User: The target is 3-hydroxybutyryl-CoA dehydrogenase from Chloroflexota. What site does this 66-residue minibinder occupy on it?

Target sequence: MRIRTIIIIGETEFKTKLQELFSKAGFKVIMSDLNQDYDKQASEADLVLETVSEDIVLKEEVFKRCDAKCPEQAILATTTAKPWVTQIAEVTRRPEKVVGLNFTKNPFDEKYLVQIIRGLQTSDDTIQVSKELLEQVGVTAVKIGETPGYILDRVIASVVNEAALMYTTKLATVEDIDKMMKICTNWPMGPFEFADTIGVDKVVEILESLSQQLGPRYLPCFLLRKMVNAGWLGKKTKRGFYIYS

Starting binder: GKEEARRLYEIVKRFFDLIQQLYDDFLELAEKNRDYPDEEDERIILMLQRMMYNMDKMMDKLKAMM

This is the structural model for those sequences.
Amino acid sequence: MRIRTIIIIGETEFKTKLQELFSKAGFKVIMSDLNQDYDKQASEADLVLETVSEDIVLKEEVFKRCDAKCPEQAILATTTAKPWVTQIAEVTRRPEKVVGLNFTKNPFDEKYLVQIIRGLQTSDDTIQVSKELLEQVGVTAVKIGETPGYILDRVIASVVNEAALMYTTKLATVEDIDKMMKICTNWPMGPFEFADTIGVDKVVEILESLSQQLGPRYLPCFLLRKMVNAGWLGKKTKRGFYIYS
Amino acid sequence: GKEEARRLYEIVKRFFDLIQQLYDDFLELAEKNRDYPDEEDERIILMLQRMMYNMDKMMDKLKAMM
């Protein structure tokens, strides 16, 4: 199946960025909000990108509606960061065509990284078409299984949390911890530089989600919570672990 | 000095233990999702292996300075 027409259903500026991304690659993009009557537009779509808020009931309603209205061959994609792909697929009659496409920024080069998330029933064909779609768009795509805290978020947030614990116990300075990690990994940034780049508030968000799903070892370090409360969120606030002009 | 090397060793050791935990978790998860071969799971596993290898070599160097 070849994708030509994409409908993006949701809210916020993220929808606009996705529209720009896919339109530039030559796809016909139709944009709609959750509350609009998009049934006719859905009937023309080869792919649905659902970007509504992280509320499982709302996502299930969108998928039920799209499943009823979209052509039989259409792929239904959620952009959720939650491990909900299998659950969402179960409200449709086409669970093999339901997939996760989670768009994130790559902290190493600030380009988009897209995680293609395979639900329990997602078919190989759906994965392959998704991969080809993202190749045509020119973004980096990684295929993953459905897991609590997707791979990249889990690695990054865990490393930041451990670094914050080291600093809290005065093992070393912010600069020394970042330097040592960069030396050991050959990464272009250490954990505190990453935290300031993606936002300390984002790190706390990921850790809270991980702790709810995987247990208390993922609870955010108290320092991270204090920084969020103080408005020290990183580059976007000119202050996080480092100070930015 | 010897005290600085000990401190750096502790930093690397804590990261190593964390990365090893993540590696074990991802290896187990990749085995459970056996239904398709996934080059990206392999890339992530290899990345974690290389991190552990480099950290282990760094710990050896630091231990010799202690």
């Amino acid at each position: 199946m070849r994708i030509r027409t994409i409908i993006i259903i949701g809210e916020t500026e993220f929808k606009t960025k996705l529209q720009e991304l896919f339109s530039k690659a030559g796809f016909k993009v139709i944009m709609s909000d959750l509350n609009q009557d998009y049934d006719k537009q859905a009937s023309e779509a080869d792919l649905v990108l659902e970007t509504v808020s992280e509320d499982i009931v709302l996502k299930e309603e969108v998928f039920k509606r799209c499943d009823a209205k979209c052509p039989e061959q259409a792929i239904l994609a959620t952009t959720t960061a939650k491990p909900w792909v299998t659950q969402i697929a179960e409200v449709t009659r086409r669970p093999e065509k339901v997939v996760g496409l989670n768009f994130t920024k790559n902290p190493f080069d600030e380009k988009y990284l897209v995680q293609i998330i395979r639900g329990l029933q997602t078919s190989d064909d759906t994965i392959q078409v998704s991969k080809e779609l993202l190749e045509q768009v020119g973004v980096t795509a990684v295929k993953i299984g459905e897991t609590p805290g997707y791979i990249l978020d889990r690695v990054i947030a865990s490393v930041v949390n451990e670094a914050a614990l080291m600093y809290t116990t005065k093992l070393a300075t912010v600069e020394d911890i970042d330097k040592m990690m960069k030396i050991c990994t050959n990464w272009p940034m250490g954990p505190f530089e990453f935290a300031d780049t993606i936002g300390v508030d984002k790190v706390v968000e990921i850790l809270e989600s991980l702790s709810q799903q995987l247990g208390p070892r993922y609870l955010p370090c108290f320092l991270l919570r204090k920084m969020v409360n103080a408005g020290w969120l990183g580059k976007k606030t000119k202050r996080g672990f480092y100070i930015y002009s | 000095g010897k005290e600085e090397a000990r401190r750096l060793y502790e930093i690397v050791k804590r990261f190593f233990d964390l990365i090893q935990q993540l590696y074990d978790d991802f290896l187990e998860l990749a085995e459970k999702n056996r239904d398709y071969p996934d080059e990206e799971d392999e890339r992530i596993i290899l990345m974690l292996q290389r991190m552990m290898y480099n950290m282990d070599k760094m710990m050896d160097k630091l231990k010799a300075m202690m």

Reply: The site is mostly helical. Binder helix 1 runs from a hydrophobic patch around target Met166 and Met180 toward target Arg154 and Arg217, while helix 2 reaches a target strand containing Val142 and Lys143. All structures and binding outcomes here are computed predictions, not measurements. Each round alters the incumbent, the best design so far.

User: Is the Glu40 to Leu variant predicted to be a stronger binder?

Reply: Yes, stronger, and it becomes the incumbent. In helix 2, Glu40 lies against target Val142 and Lys143, whereas leucine only grazes Lys143. Binder Leu22 and Phe26 now meet target Arg154, which loses its salt bridge to binder Asp25, and binder Glu39 pairs with target Arg118. The benefit may come from this rearrangement more than from leucine's own contact.

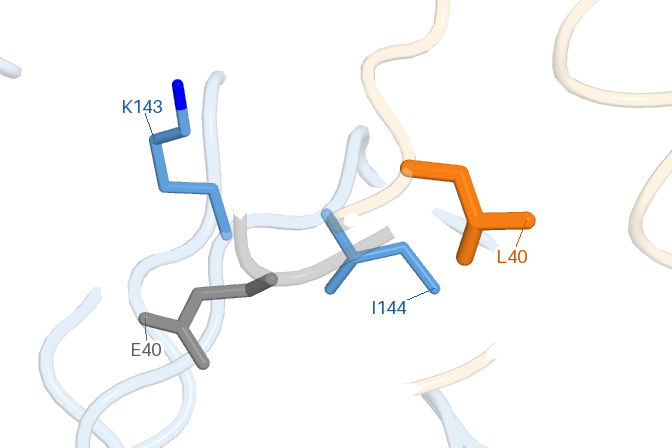
Glu40 to Leu near target Lys143 and Ile144, with the old binder overlaid on the new pose, the old side chain gray, the new orange and target residues blue. Here and below, any dashes link polar atoms that lie close in one sampled model; the description keeps to bonds found in a majority of the models.

User: Would Gln21 to Gly with Asn54 to Gly be expected to mature affinity?

Reply: No, predicted affinity stays flat, so the incumbent stands. Position 21 in helix 1 loses its contact with target Arg217, and position 54 in helix 2 skims target Cys184 either way. Neither side chain seems essential.

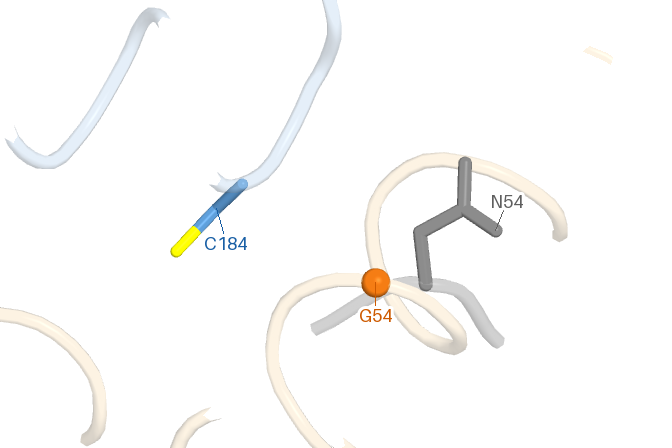
Asn54 to Gly beside target Cys184.

User: Compare Asp25 to Tyr with the incumbent: which is modelled to bind more tightly?

Reply: The incumbent, by a wide margin. Asp25 in helix 1 forms a salt bridge with target Arg217; tyrosine instead leans on target Arg154 and hydrogen-bonds to it. Contacts along the target strand also shift. A bulky, neutral ring probably suits this positively charged spot poorly.

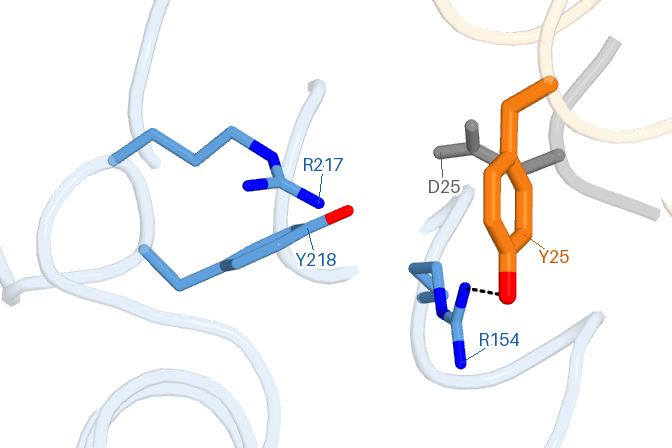
Asp25 to Tyr among target Arg154, Arg217 and Tyr218.

User: Is predicted binding increased, decreased or unchanged by Asp25 to Glu with Glu39 to His?

Reply: Unchanged, and neither is kept. Glu25 retains the bridge to target Arg217, adds one to Arg154 and hydrogen-bonds to Tyr218. In helix 2, His39 keeps a backbone hydrogen bond with target Gly145 but lacks the bridges to Arg118 and Lys143. Gains and losses may cancel.

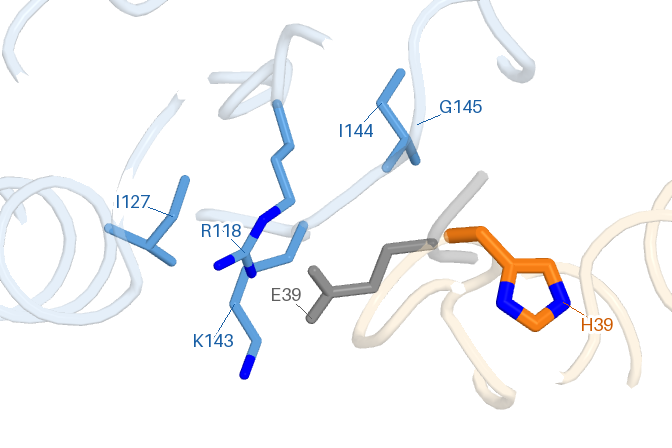
Glu39 to His near target Arg118, Lys143 and Gly145.

User: Is modelled binding impaired by Leu8 to Phe?

Reply: No, it's preserved, and Leu8 stays. Both side chains rest on target Met180 from helix 1. The ring also reaches target Asp176, with no apparent benefit.

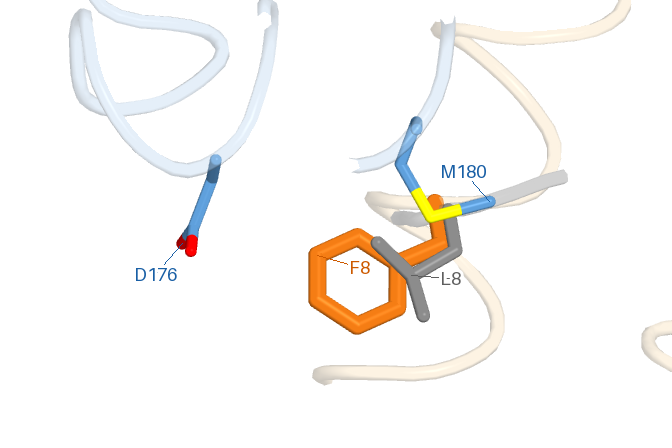
Leu8 to Phe beside target Asp176 and Met180.

User: Judge Ile11 to Thr with Asn54 to Tyr: does predicted binding drop?

Reply: Yes, it drops, so both are discarded. Ile11 in helix 1 nestles among target Met166, Leu171, Ala172 and Met180; the smaller, polar threonine keeps only Met166. Tyr54 makes fuller contact with target Cys184. Lost hydrophobic packing is a likely cause, though the replacements aren't tested separately.

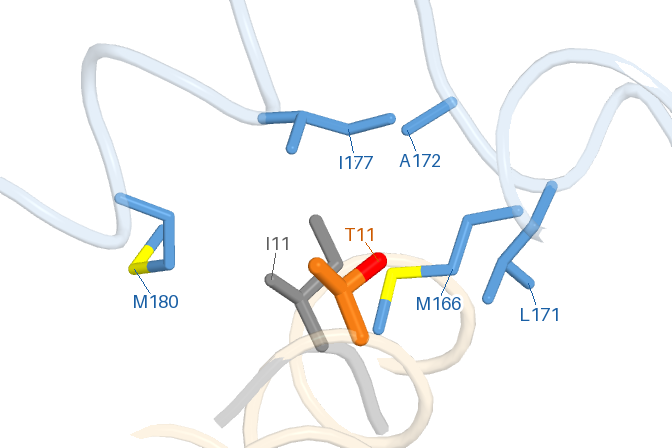
Ile11 to Thr among target Met166, Leu171, Ala172 and Met180.

User: Do Asp41 to Leu and Ile44 to Thr together make a stronger predicted binder?

Reply: Yes, stronger, and both helix 2 replacements join the incumbent. Asp41 touches target Val142 and hydrogen-bonds to the Lys143 backbone, whereas leucine only brushes target Ile151. Thr44 keeps isoleucine's contact with target Ile151 but loses Val142. Binder Asp38 now engages target Ile144 and the Gly145 backbone, and binder Asp25 regains target Arg154. This end of the binder may settle more favorably, but neither replacement can take sole credit.

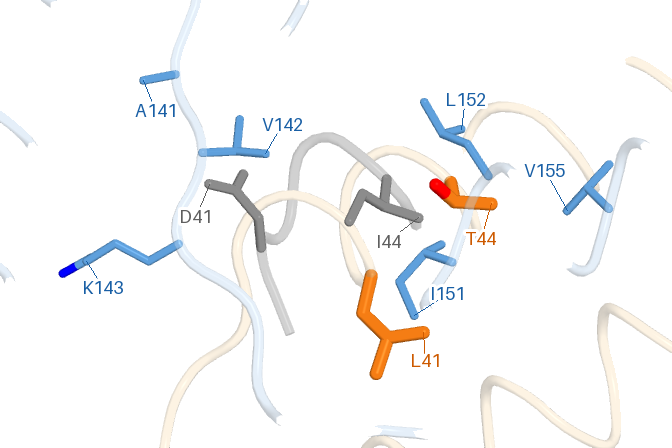
Asp41 to Leu and Ile44 to Thr near target Val142, Lys143 and Ile151.

User: Would Glu10 to Asp with Arg14 to Ile count as affinity-maturing in the predictions?

Reply: No, computed affinity is level, and neither is adopted. In helix 1, the shorter Asp10 loses target Leu171. Ile14 gives up arginine's salt bridge with target Glu162 but lies against that residue and Met166, so packing may substitute for the charge pair.

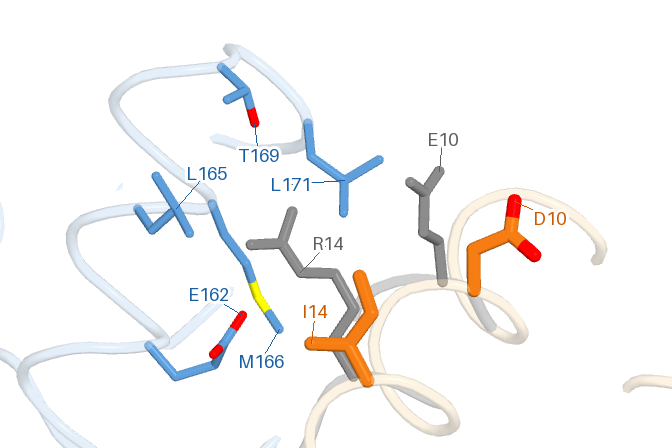
Glu10 to Asp and Arg14 to Ile near target Glu162, Met166 and Leu171.

User: Which is expected to bind more tightly, Leu8 to Tyr or the incumbent?

Reply: Neither; they look equivalent, so leucine remains. Like phenylalanine, tyrosine keeps target Met180 and adds Asp176. Leucine apparently supplies enough bulk already.

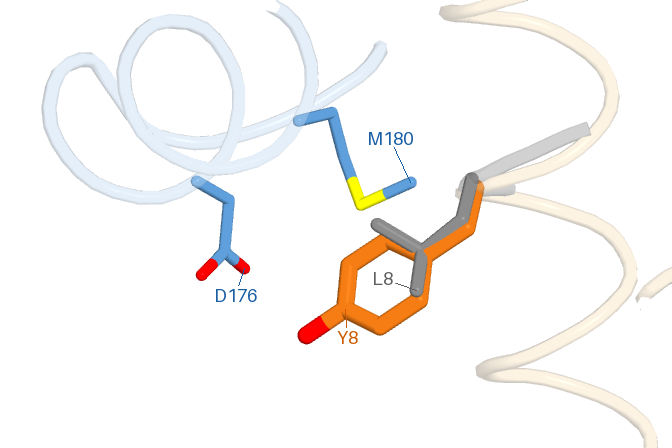
Leu8 to Tyr beside target Asp176 and Met180.

User: How would you classify the effect of Leu29 to Glu on computed binding?

Reply: Unchanged, so Leu29 stays. This helix 1 position trades contact with target Thr147 for a salt bridge to Arg154. Binder Asp25 loses its own bridge to that arginine, so one acid may simply displace another.

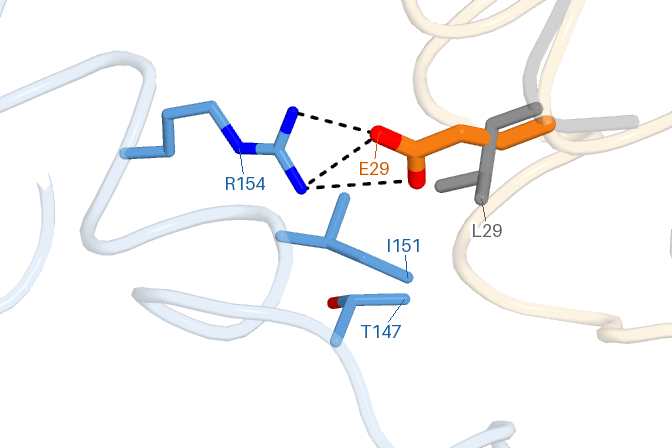
Leu29 to Glu near target Thr147, Ile151 and Arg154.

User: Does Leu40 to Glu impair predicted binding?

Reply: Not at all; it's enhanced, and this variant becomes the incumbent. With binder Leu41 and Thr44 present, Leu40 sits among target Gln115, Val142, Ile144, Ile151 and Leu152. Glutamate still touches both isoleucines and adds hydrogen bonds to target Gln115 and the Leu152 backbone, which leucine's side chain cannot make. This reverses the first round, probably because position 40 now has polar partners that it lacks in the starting pose.

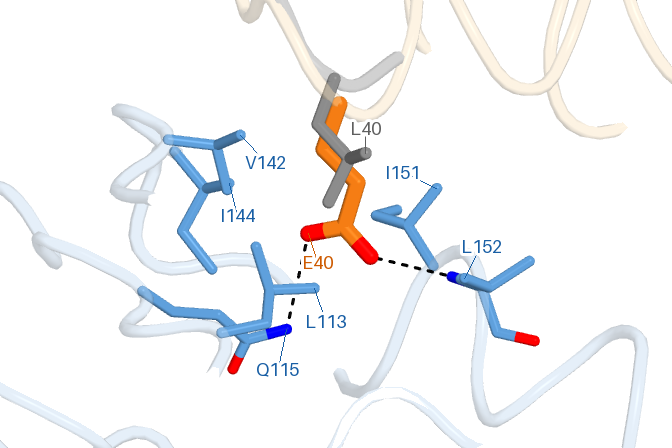
Leu40 to Glu among target Gln115, Ile144, Ile151 and Leu152.

User: Judge Gln21 to Glu: does modelled binding fall?

Reply: No, it holds steady, and Gln21 stays. Glutamate keeps the contact with target Arg217 and adds a salt bridge. That arginine already pairs with binder Asp25, perhaps leaving little for a second acid to add.

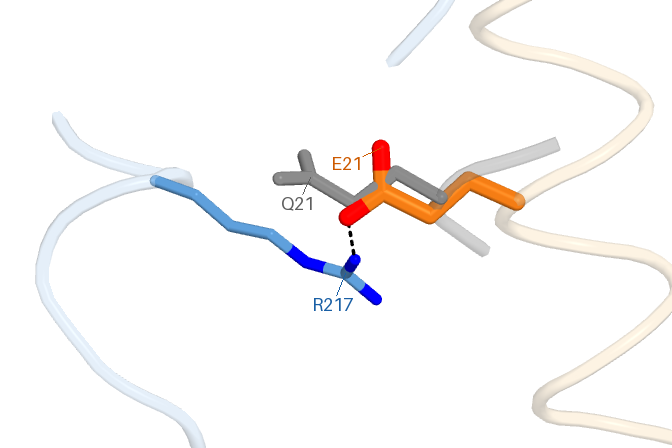
Gln21 to Glu beside target Arg217.

User: Is the variant with Phe15 to Leu and Glu39 to Gln predicted to be stronger?

Reply: No, it's expected to bind about as well, and the incumbent stands. Phe15 in helix 1 fills a broad target pocket including Val159, Ala163, Met166, Ile177 and Met181. Leucine reaches only target Val159, Met181 and Cys184, while Gln39 loses glutamate's faint contact with the target strand. The contacts don't explain why losing so much packing is tolerated.

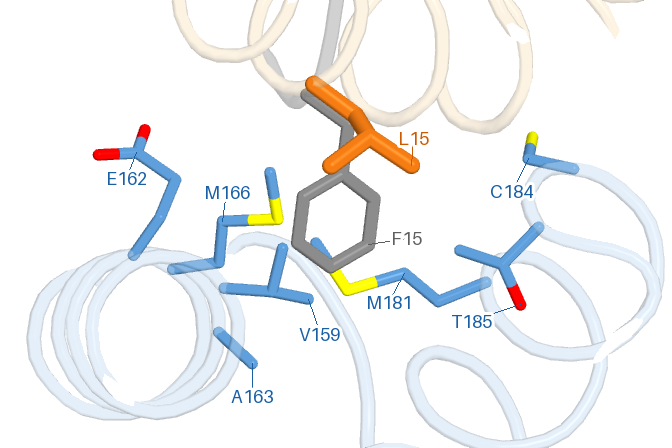
Phe15 to Leu among target Val159, Met166, Met181 and Cys184.

User: Would Ile19 to Lys with Leu22 to Lys be expected to mature affinity?

Reply: No, predicted affinity erodes sharply, and both are rejected. In helix 1, Ile19 lightly touches target Val155 and Val159, and Leu22 lies against target Arg154 and Val155. The variant can't be placed reliably, so its contacts are unknown. Positive charges beside valines and an arginine are plausibly costly, though either lysine could be responsible.

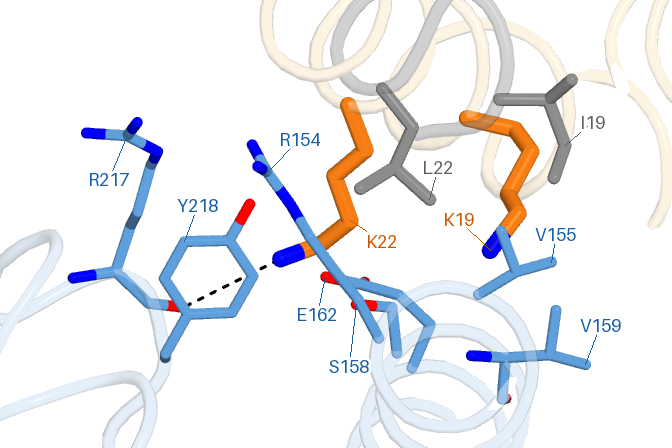
Ile19 to Lys and Leu22 to Lys with target Arg154, Val155 and Val159.

User: Between Glu10 to Met and the incumbent, which has tighter computed binding?

Reply: Neither; they look alike, so Glu10 stays. Both side chains reach target Leu171, and binder Ile11 regains target Ala172 in the variant. Charge seems unimportant at position 10.

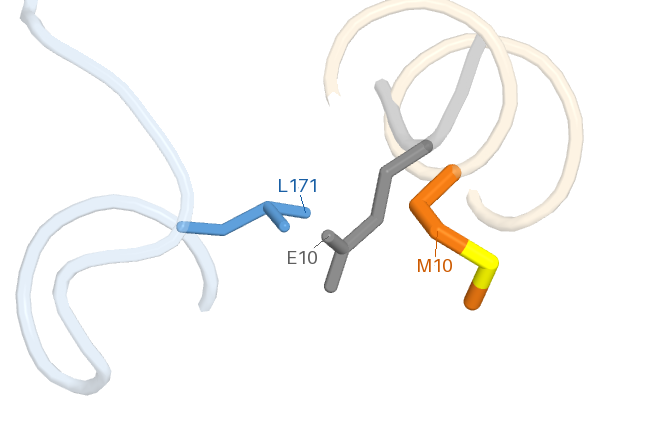
Glu10 to Met beside target Leu171.

User: Does Glu39 to Tyr leave predicted binding increased, decreased or unchanged?

Reply: Unchanged, and it isn't kept. Glu39 now only skims target Val142 and Lys143, and tyrosine finds no lasting partner. Binder Asp38 loses target Ile144 without evident cost.

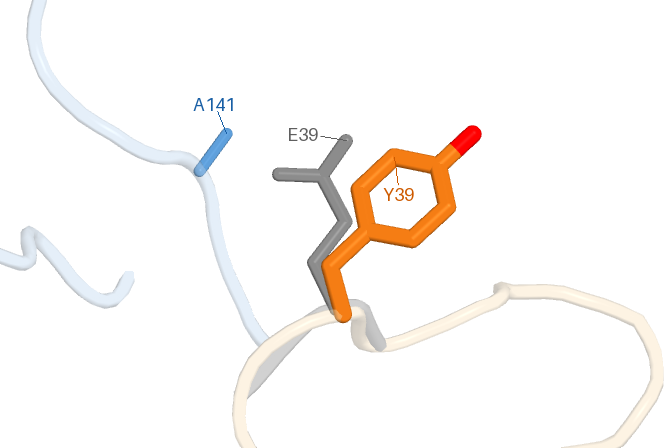
Glu39 to Tyr near target Ala141, with the old binder overlaid on the new pose.

User: Is computed binding impaired by combining Glu39 to Tyr with Met55 to Leu?

Reply: No, it's preserved, and the incumbent remains. Tyr39 again has no stable contact, and position 55 in helix 2 shifts from target Met181 to Cys184. Binder Ile11 loses target Met180 and binder Val12 loses target Cys184, so this hydrophobic patch seems to tolerate some repacking.

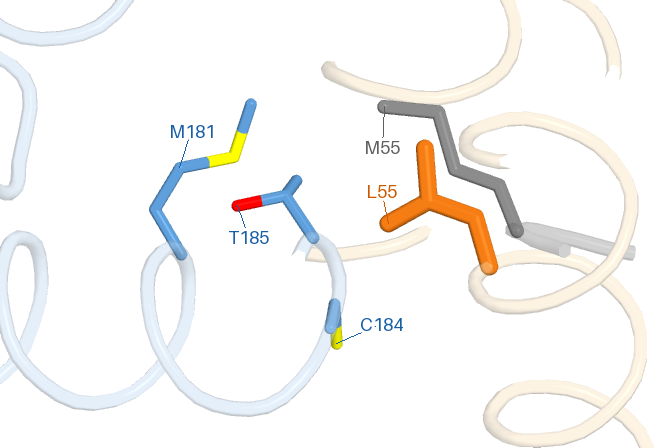
Met55 to Leu near target Met181, Cys184 and Thr185.

User: Judge Ile11 to Trp with Met58 to Phe: does predicted binding drop?

Reply: Yes, it drops, and neither is kept. Trp11 retains target Met166 and Leu171 but exchanges Met180 for Ala172. In helix 2, Phe58 keeps target Cys184 and adds Ile183. Binder Glu10, Arg14 and Phe15 lose target Leu171, Met166 and Ile177, respectively. Tryptophan may crowd its neighbors off the surface, although Phe58 could contribute.

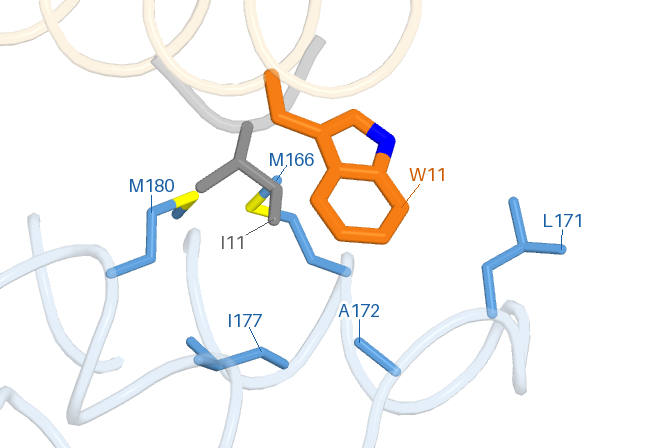
Ile11 to Trp among target Met166, Leu171, Ala172 and Met180.

User: Which design is best overall?

Reply: The one carrying Asp41 to Leu and Ile44 to Thr, with position 40 back at glutamate. Its predicted binding is far better than the starting binder's, and its interface is modelled with confidence.

Final binder: GKEEARRLYEIVKRFFDLIQQLYDDFLELAEKNRDYPDEELERTILMLQRMMYNMDKMMDKLKAMM

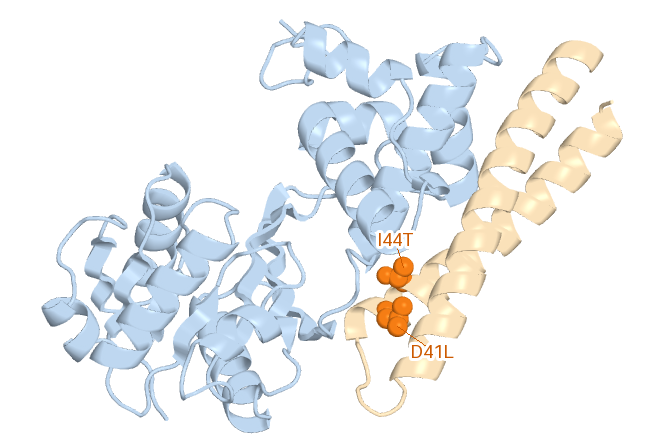
The final complex, with the target pale blue, the binder pale orange and side chains that differ from the start as orange spheres.

User: What does this target want from a binder?

Reply: The predictions favor a hydrophobic face on helix 1, with binder Ile11, Phe15, Leu18 and Leu22 covering the target from Met180 and Met166 across to Val155. Binder Met51, Met55 and Met58 extend that face from helix 2. They also favor an acid at binder position 25, facing target Arg217. Near target Ile151, they prefer binder Leu41 and Thr44 together, and in that setting a Glu40 that hydrogen-bonds to target Gln115 and the Leu152 backbone.

On the binder, they argue against tyrosine at 25 and paired lysines at 19 and 22. A medium-sized hydrophobic side chain looks safest at 11, though that evidence comes from paired replacements. Positions 8, 10, 14, 21, 29, 39 and 55 tolerate the alternatives tried, as does 15 with leucine, but extra rings or salt bridges at the rim bring no predicted gain.